# Reading a Helical Face: A Nanobody Against an HPt Domain

Phe18 is the landmark of this site: an aromatic ring on a helix, in a neighborhood crowded with acids. Glu13, Asp15, Glu17 and Glu21 all lie close by. Further along, the surface turns greasy at Ala25, Leu26, Leu62 and Phe63, with polar Asn28, Ser29 and Ser59 among them. A binder here has to deal with negative charge and oily patches at once.

The target is an HPt domain-containing protein from Mongoliitalea; HPt domains relay phosphoryl groups in cell signaling. The binder is a nanobody, whose three variable loops (CDR1, CDR2 and CDR3) do most of the reaching. Residues are numbered sequentially along each chain, not by an antibody scheme.

All the structures and binding effects described here are computed by a prediction model; none has been measured at the bench.

Target sequence: MPINLNIIDVLAEGDIEFKNELVTALYNSLNEFKERYILGAREHDMAAIQEIRHKVKPSLSLFEMHELTRIVYEGKAILEENGFSPEFRDHLILFRQQVDQAIAYIKPLVEA

Starting nanobody: QVQLQESGGGLVQPGGSLRLSCAASGLLRQEKENSWYRQAPGKERELVATTSEFAKEMQYADSVKGRFTISRDNAKNTVSLQMNSLKPEDTAVYYCNLATSHLSVLQVYWGQGTQVTVSS

Structure prediction before any mutation:
Amino acid sequence: MPINLNIIDVLAEGDIEFKNELVTALYNSLNEFKERYILGAREHDMAAIQEIRHKVKPSLSLFEMHELTRIVYEGKAILEENGFSPEFRDHLILFRQQVDQAIAYIKPLVEA
Amino acid sequence: QVQLQESGGGLVQPGGSLRLSCAASGLLRQEKENSWYRQAPGKERELVATTSEFAKEMQYADSVKGRFTISRDNAKNTVSLQMNSLKPEDTAVYYCNLATSHLSVLQVYWGQGTQVTVSS
């Protein structure tokens, strides 16, 4: 699963308003991550990518988003070794797929 | 910038007690969820205790219920974990976590961890 949603239930136990706030906040964080990462890649801005990666990493860890985390670290290595290369472009395809899966996974909880 | 610092870990004999503290610096007034997690060598990280300004409840892992108590001191911006009747299986690195929403965007912070070792 792309997100361990049980973490949200544990944190919010018995408080539906707080659960809704956490779900909405995580959803917004993932959309921000996608937008800033892709924009940084488009503009060849390594610092922007590093900044959004740093901002989101604690949340990826808390919600046990292991696949997205793995792909994000692979992208970091590619950038550090090869820059904005064809290999990094291939990474962006995987990144987009994985972040979109995570967004789609949580989106029904925001709209419910 | 919010920073979390754990303290109070150490070596203790079975049956002993320790009190962990987590100090947050740079945090503005926001509703927040504070948690303690632990990770033993070769094991997955597990939630130990959580407290919420929002939910106004404390939650504990079954393995620590009745032995551990989470508490918050808002005046000092700290969260503590009182650990009594410690067992060798409580040996782990303990991590403080803070989750909060700012402008409807999630912000999560982790401490660097403090070692607790329960051994004869």
């Amino acid at each position: 699963m792309p997100i361990n949603l049980n973490i949200i239930d544990v944190l919010a136990e018995g408080d539906i308003e707080f659960k809704n706030e956490l779900v909405t906040a995580l959803y917004n964080s993932l959309n921000e991550f996608k937008e800033r990462y892709i924009l940084g890649a488009r503009e060849h801005d390594m610092a922007a990518i590093q900044e959004i990666r740093h901002k989101v990493k604690p949340s990826l860890s808390l919600f046990e988003m292991h696949e997205l985390t793995r792909i994000v670290y692979e992208g970091k290595a590619i950038l550090e070794e090869n820059g904005f290369s064809p290999e990094f472009r291939d990474h962006l395809i995987l990144f987009r797929q994985q972040v979109d899966q995570a967004i789609a996974y949580i989106k029904p909880l925001v709209e419910a | 910038q919010v920073q979390l610092q754990e303290s109070g870990g150490g070596l203790v004999q079975p049956g002993g007690s320790l009190r962990l503290s987590c100090a947050a610096s740079g945090l503005l007034r926001q509703e927040k969820e504070n948690s303690w997690y632990r990770q033993a060598p070769g094991k997955e990280r597990e939630l130990v205790a959580t407290t919420s300004e929002f939910a106004k409840e404390m939650q504990y892992a079954d393995s620590v219920k009745g032995r551990f108590t989470i508490s918050r001191d808002n005046a000092k911006n700290t969260v503590s974990l009182q650990m009594n009747s410690l067992k060798p299986e409580d040996t782990a690195v303990y991590y403080c976590n803070l989750a909060t929403s700012h402008l409807s965007v999630l912000q999560v912070y982790w401490g660097q961890g403090t070692q607790v070792t329960v051994s004869s």

Each variant below is compared with the working design, meaning the best one found up to that point.

## 1. Leu106Val

What if Leu106, near the middle of the binder's CDR3, becomes the slightly shorter valine? Predicted binding is sharply reduced, and the working design stays as it was. Leu106 rests against the target's Ala25, Leu26 and Phe63, while its backbone hydrogen-bonds with the backbone of Ala25. For Val106 the model finds no dependable placement, so its contacts can't be read. Valine is just as oily but smaller, so it probably fills this greasy pocket less well.

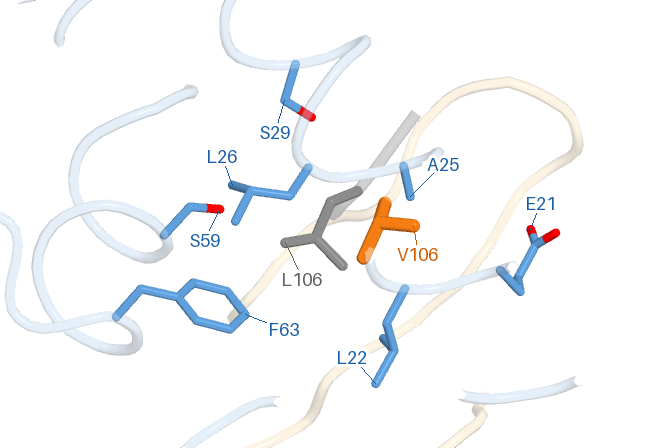
Leu106Val laid onto the earlier design's pose, with the old side chain gray, the new one orange and target residues including Ala25, Leu26 and Phe63 blue. In every panel, a dashed line is a polar contact in that particular model; some don't hold up in repeat predictions, and the text doesn't count them.

## 2. Glu33Ile/Ser104Trp

Can two larger oily side chains help, one in CDR1 and one in CDR3? This variant scores far below the working design and is set aside. Glu33 lies against the target's Leu11 and Phe18, and the backbone of Ser104 hydrogen-bonds to Asn28. With both changes in place, the predicted complex is too uncertain to interpret. The bulk of tryptophan may be hard to fit beside polar Asn28, but the pair was tried together, so neither change can be singled out.

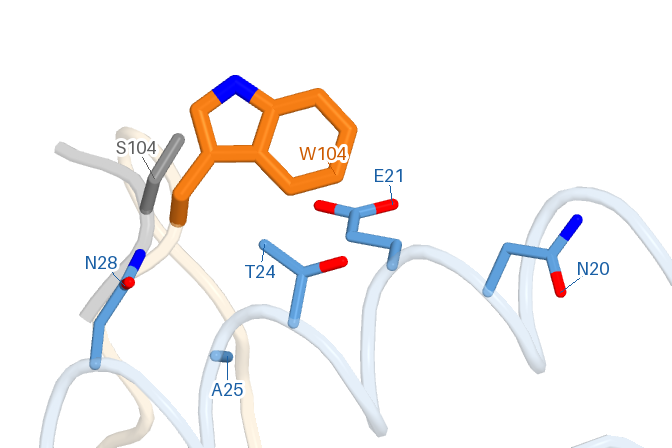
Ser104Trp, with target residues including Glu21, Ala25 and Asn28.

## 3. Phe54His

What does CDR2 lose if Phe54 becomes histidine, a smaller and more polar ring? Almost nothing: predicted binding is essentially unchanged, and the change isn't carried forward. Phe54 touches the target's Asp15 and Phe18, whereas His54 holds no lasting contact. Glu33 also ends up near Glu13, an unfavorable pairing of like charges. That the score holds anyway suggests the phenylalanine was contributing little.

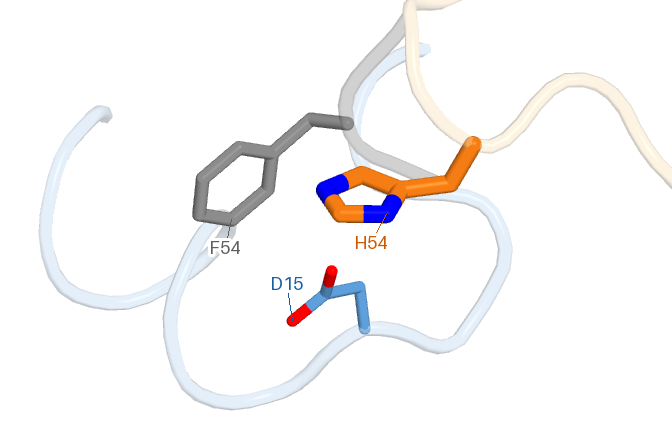
Phe54His, with the old binder laid onto the new pose, near the target's Asp15.

## 4. Ser101Val

Would an oily side chain suit position 101, early in CDR3, better than serine? The variant scores above the working design and replaces it. Ser101 touches only Glu21 on the target; Val101 touches Glu21 and also reaches Ala25. The likely gain is simple: valine offers more nonpolar surface to a small nonpolar neighbor.

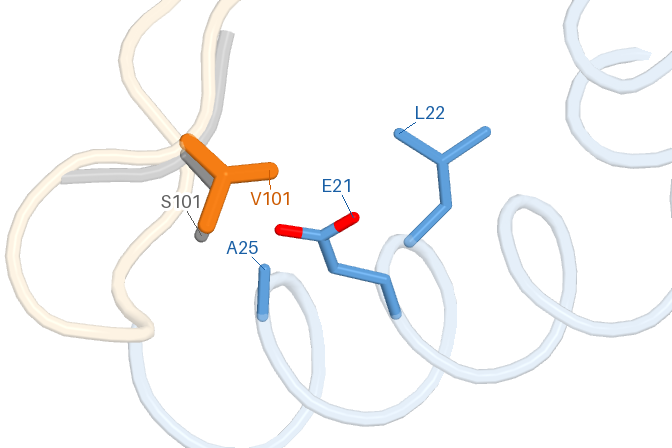
Ser101Val, with the target's Glu21, Leu22 and Ala25.

## 5. Val101His/Ser104His

With Val101 now in the working design, how does CDR3 take a histidine there and another at position 104? The pair is predicted to diminish binding severely, and the working design stands. Val101 had been resting on Glu21 and Ala25, and the backbone of Ser104 had been bonded to Asn28. No trustworthy arrangement emerges for either histidine. Swapping oily valine for a polar ring probably suits Ala25 poorly, though the blame can't be divided between the two changes.

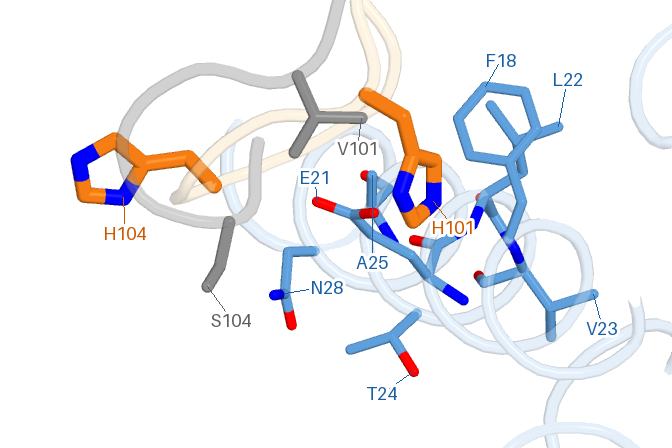
Val101His/Ser104His laid onto the earlier design's pose, with target residues including Glu21, Ala25 and Asn28.

## 6. Tyr109Arg

What happens when Tyr109, at the end of CDR3, gives way to a long, positively charged arginine? Predicted binding is reduced, plainly though not drastically, so tyrosine stays. Tyr109 only grazes the target's Pro58, and Arg109 finds no stable partner at all. Elsewhere, the binder's Gln59 loses its contact with Glu13. These small shifts don't fully explain the drop.

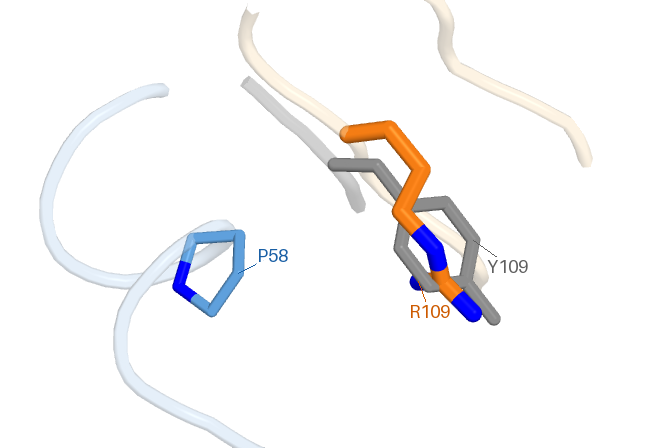
Tyr109Arg, beside the target's Pro58.

## 7. Ala99Gly

Can removing a single methyl group matter? Changing Ala99 to glycine, at the start of CDR3, drops the score far below that of the working design, which is kept. Ala99 makes only marginal contact with the target's Leu62, and with Gly99 the model no longer commits to a binding arrangement. So slight a contact can't account for so large an effect. Glycine makes a backbone more flexible, so the loop may be holding its shape less well.

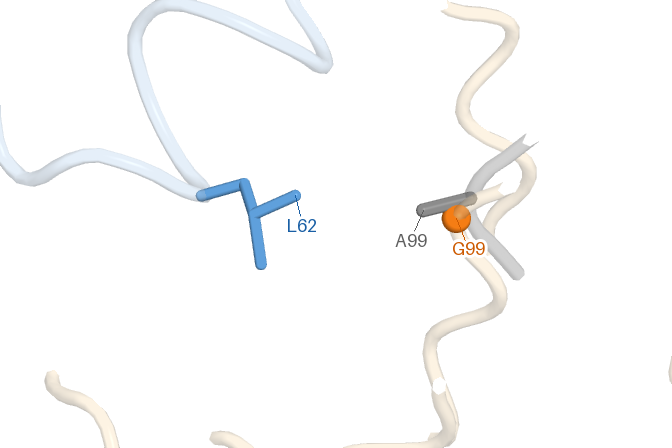
Ala99Gly, near the target's Leu62.

## 8. Val108Tyr

Could a large aromatic ring do more than valine at position 108, late in CDR3? Predicted binding falls steeply, and Val108 remains. That valine nestles against the target's Pro58, Ser59 and Leu62; with Tyr108, the complex can't be placed with any certainty. Tyrosine is much bulkier, so the likeliest trouble is a lack of room.

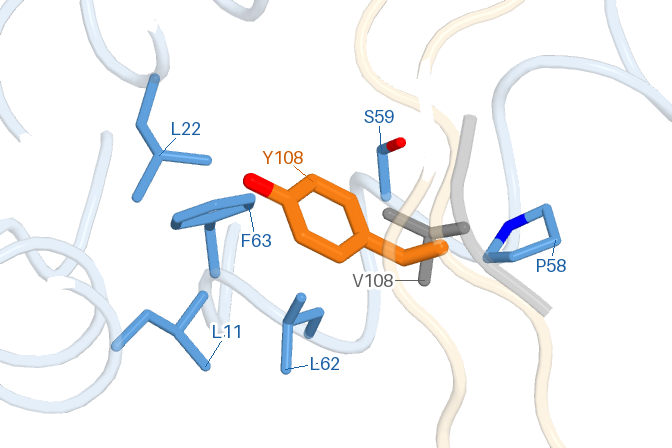
Val108Tyr laid onto the earlier design's pose, with target residues including Pro58, Ser59 and Leu62.

## 9. Tyr109Asn

If arginine is a poor swap for Tyr109, what about the smaller, uncharged asparagine? This time the score barely moves, and the working design is retained. Asn109 makes no lasting contact, so Tyr109's light brush with Pro58 is given up here too. Val101 gains a contact with Phe18 while Leu106 loses Phe63. Since both replacements forfeit the Pro58 contact but only arginine is costly, that contact is probably not what matters; arginine's size or charge may be.

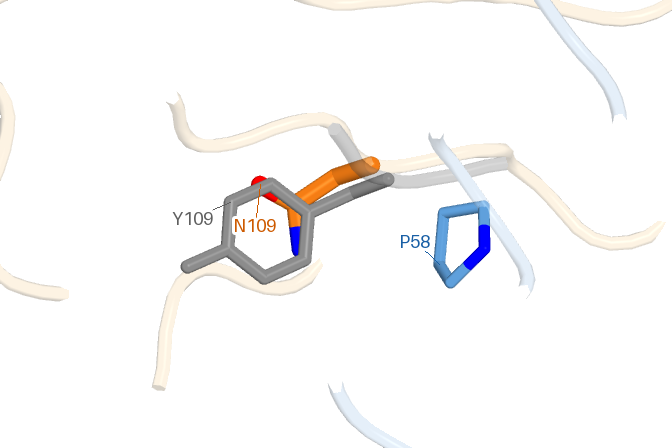
Tyr109Asn, beside the target's Pro58.

## 10. Ser104Thr

Does one extra methyl group at position 104 change anything? The variant scores level with the working design and isn't adopted. The backbone of residue 104 keeps its hydrogen bond to the target's Asn28, and the side chain of Thr104 adds another to the same residue. The additional bond brings no predicted gain, perhaps because Asn28 was already well served.

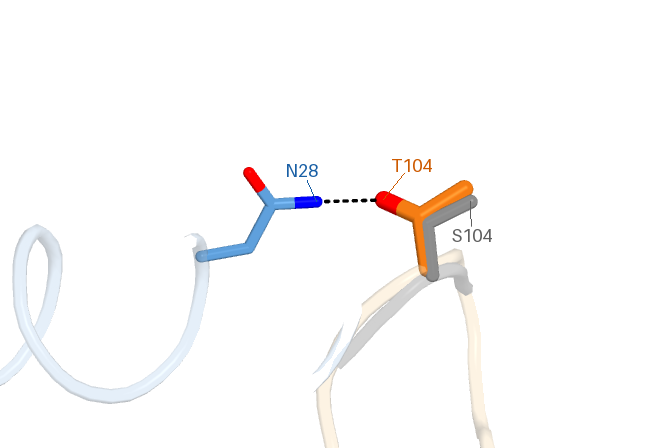
Ser104Thr, with the target's Asn28.

## 11. Glu57Ser/Val105Leu

What if CDR2 gives up an acid at position 57 while CDR3 gains a longer oily side chain at 105? Together the changes are predicted to boost binding, and both enter the working design. Glu57 sat at the edge of the target's Glu13, acid beside acid; Ser57 hydrogen-bonds to it instead. Position 105 moves from touching Ser29 to touching Asn28, and Phe54 gains contact with Asp15. Relief from the like charges is a plausible source of the gain, but the two changes were never separated.

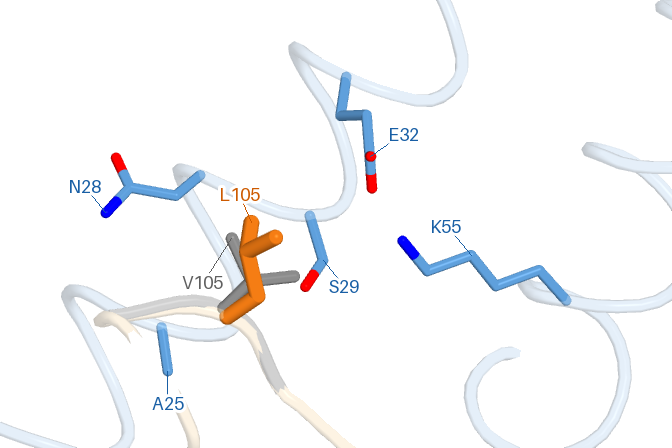
Val105Leu, with target residues including Asn28, Ser29 and Lys55.

## 12. Leu106Ser/Val108Gly

How much does CDR3 depend on its oily side chains at 106 and 108? Trimming them to serine and glycine puts the score far below the working design, which carries on unaltered. Leu106 covers Ala25, Leu26 and Phe63, with its backbone now hydrogen-bonded to Ser29, while Val108 covers Pro58, Ser59 and Leu62. Without these side chains, the prediction gives no clear picture of the complex. The shared loss of nonpolar surface is the likely cause, though the pair doesn't show which position costs more.

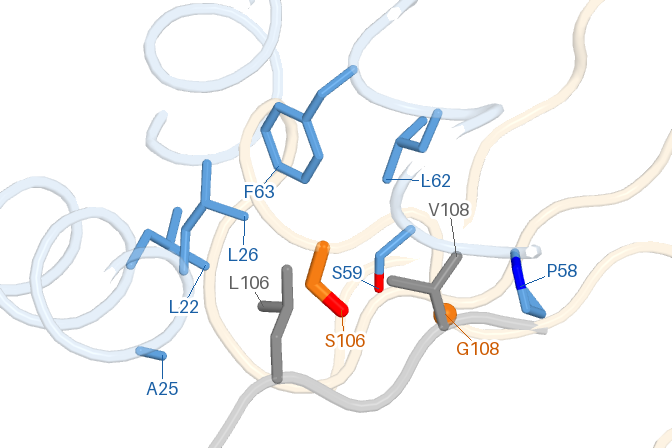
Leu106Ser/Val108Gly laid onto the earlier design's pose, with target residues including Ala25, Leu26, Pro58, Leu62 and Phe63.

## 13. Ser104Gly/Val108Tyr

Might tyrosine at 108 be tolerated if position 104 is stripped to glycine? Predicted binding is again greatly reduced, and neither change is kept. Ser104 had its backbone bond to Asn28, and Val108 its contacts with Pro58, Ser59 and Leu62; the new contacts are too uncertain to describe. The result resembles that of Val108Tyr alone, so the tyrosine is a reasonable suspect, but this variant can't prove it.

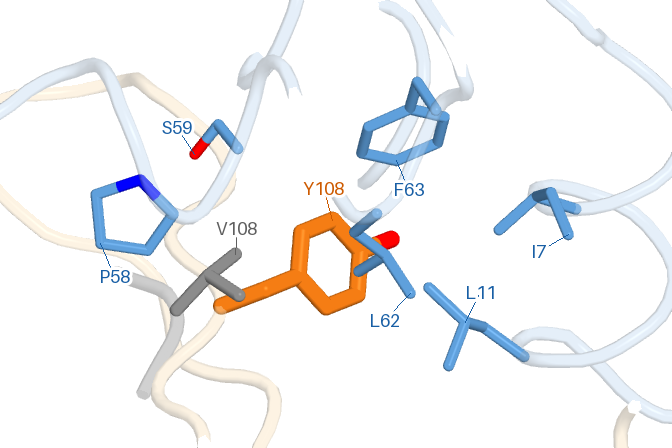
Ser104Gly/Val108Tyr laid onto the earlier design's pose, showing position 108 with target residues including Pro58, Ser59 and Leu62.

## 14. Phe54Arg

Position 54 in CDR2 has already been tried as histidine; what does a long, positively charged arginine do there? The variant scores above the working design and takes its place. Phe54 rested on Asp15 and Phe18. Arg54 still lies against Phe18, and it forms salt bridges with both Asp15 and Glu21. Ser52 picks up a contact with Glu13, while Val101 lets go of Glu21. A positive charge among acids is the natural explanation.

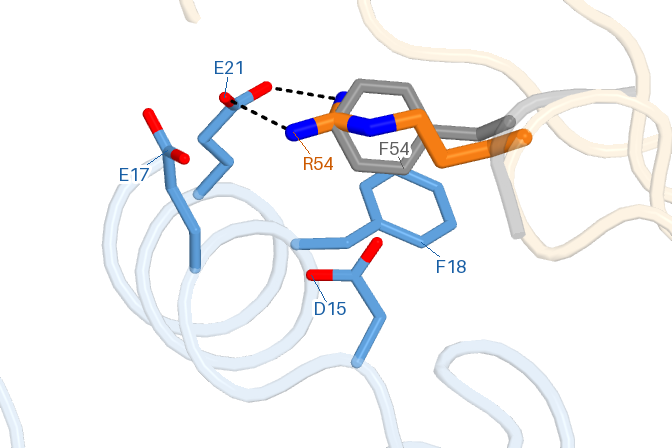
Phe54Arg, with the target's Asp15, Glu17, Phe18 and Glu21.

## 15. Ser104Gly

Taken alone, does losing the side chain at position 104 matter? Hardly: predicted binding is about the same, and serine stays. The backbone of Gly104 still hydrogen-bonds to the target's Asn28, just as that of Ser104 does, and Val101 touches Glu21 again. It seems to be the backbone, not the serine side chain, that does the work here.

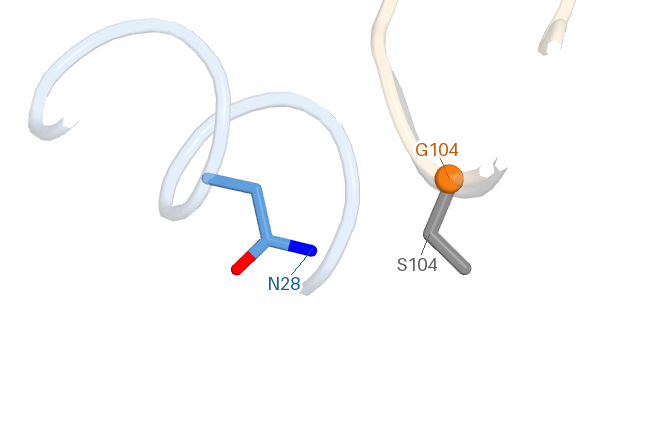
Ser104Gly, with the target's Asn28.

## 16. Val108Tyr

Now that Arg54 is in place, does tyrosine at 108 fare any differently? It is predicted to diminish binding heavily, as before, and valine holds its position. Val108 still fits against Pro58, Ser59 and Leu62, and the tyrosine version still yields no reliable arrangement. Too much bulk remains the simplest reading.

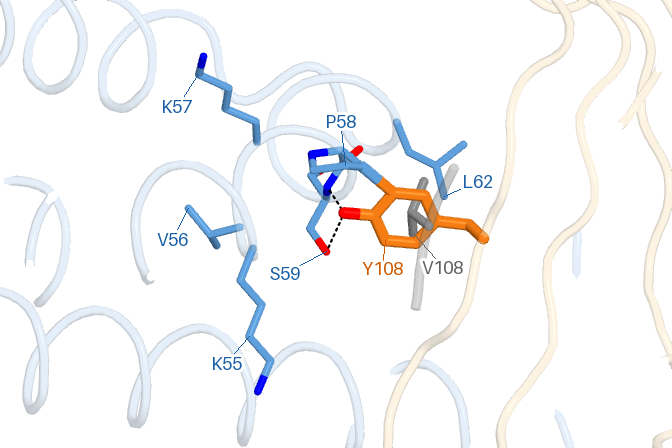
Val108Tyr, with target residues including Pro58, Ser59 and Leu62.

## 17. Leu106Thr

Could threonine at 106 make up in hydrogen bonds what it lacks in oily surface? The score lands far below that of the working design, so leucine stays. Here the contacts are legible. Thr106 still touches Ala25 and Leu26, keeps the backbone bond to Ser29, and adds side-chain hydrogen bonds to Ser29 and Ser59. What it loses is Phe63; Ser52 also lets go of Glu13, and Ala99 of Leu11. The new polar bonds apparently don't repay the lost nonpolar contact.

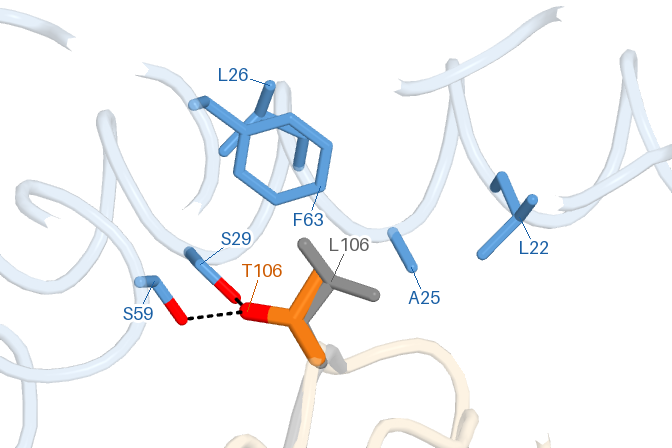
Leu106Thr, with target residues including Ala25, Leu26, Ser29, Ser59 and Phe63.

## 18. Glu33Trp/Ser52Gly

What if CDR1 trades an acid for a large aromatic at 33 while CDR2 drops its side chain at 52? Predicted binding is markedly reduced, and the working design is unchanged. Glu33 touches Leu11 and Phe18 but sits uncomfortably near Glu13. Trp33 escapes that like charge and keeps Phe18, yet loses Leu11. Gly52 loses Glu13, and Ala99 loses Leu11. Val101 regains Glu21, but the binder's Glu31 now sits close to that same acid. Lost contacts probably outweigh the relief, with the two changes' shares unknown.

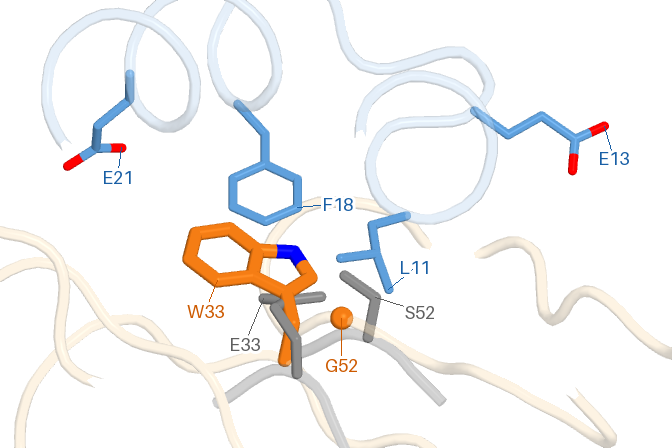
Glu33Trp/Ser52Gly, with the target's Leu11, Glu13, Phe18 and Glu21.

## 19. Leu28Ile

Does reshaping an oily side chain in CDR1, at position 28, reach the interface at all? The score is practically the same, and the change is not adopted. Neither Leu28 nor Ile28 has a steady contact with the target, though Glu33 loses its touch on Leu11. With the same size and oiliness, and no direct role, a neutral result is unsurprising.

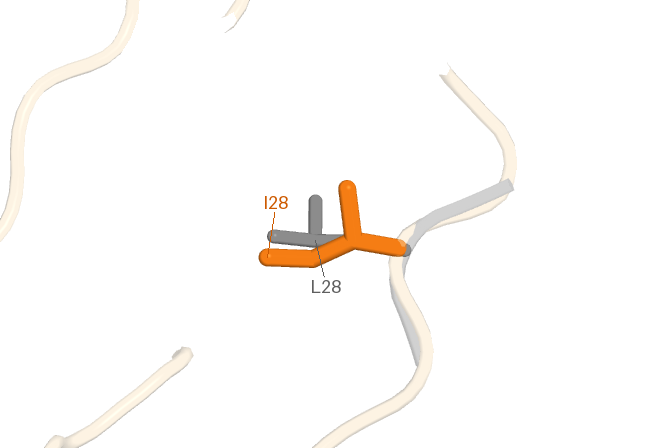
Leu28Ile, where no target residue is close enough to be drawn.

## The resulting design

The best design is the one that emerged from the Phe54Arg variant. It carries Phe54Arg, Glu57Ser, Ser101Val and Val105Leu, and is predicted to bind far better than the starting nanobody.

Final nanobody: QVQLQESGGGLVQPGGSLRLSCAASGLLRQEKENSWYRQAPGKERELVATTSERAKSMQYADSVKGRFTISRDNAKNTVSLQMNSLKPEDTAVYYCNLATVHLSLLQVYWGQGTQVTVSS

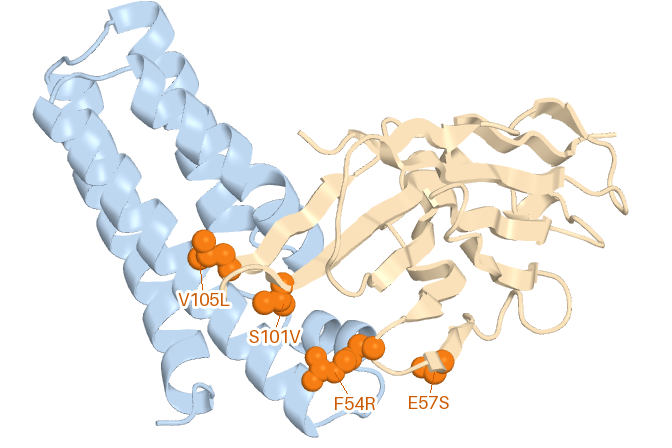
The whole final complex, with the target pale blue, the binder pale orange and the side chains that differ from the start shown as orange spheres.

## What this target wants from a binder

The predictions favor a CDR3 with a firm, oily core. Position 106 wants leucine: valine and threonine each fail alone, and threonine's extra hydrogen bonds don't rescue it. Position 108 wants something compact and nonpolar such as valine, since tyrosine fails whenever it appears. Valine at 101 is favored over serine for its reach to Ala25. Alanine at 99 is best left alone, even though its contacts don't say why.

Around Phe18, the predictions favor answering the target's acids. Arginine at 54 pairs with Asp15 and Glu21 while still covering the ring. Serine at 57 meets Glu13 better than an acid seems to, though that gain arrived together with leucine at 105. Glu33 still sits near Glu13, but its replacements were tried only alongside other changes, so its best side chain remains an open question.

At 104, the backbone bond to Asn28 matters more than the side chain: serine, threonine and glycine score alike, while the bulkier tryptophan and histidine appeared only in failed pairs. At 109, asparagine is tolerated and arginine is not, so positive charge is best placed where an acid waits for it. The patterns to avoid are bulk at 108, lost oily surface at 106, and acids set against the target's own.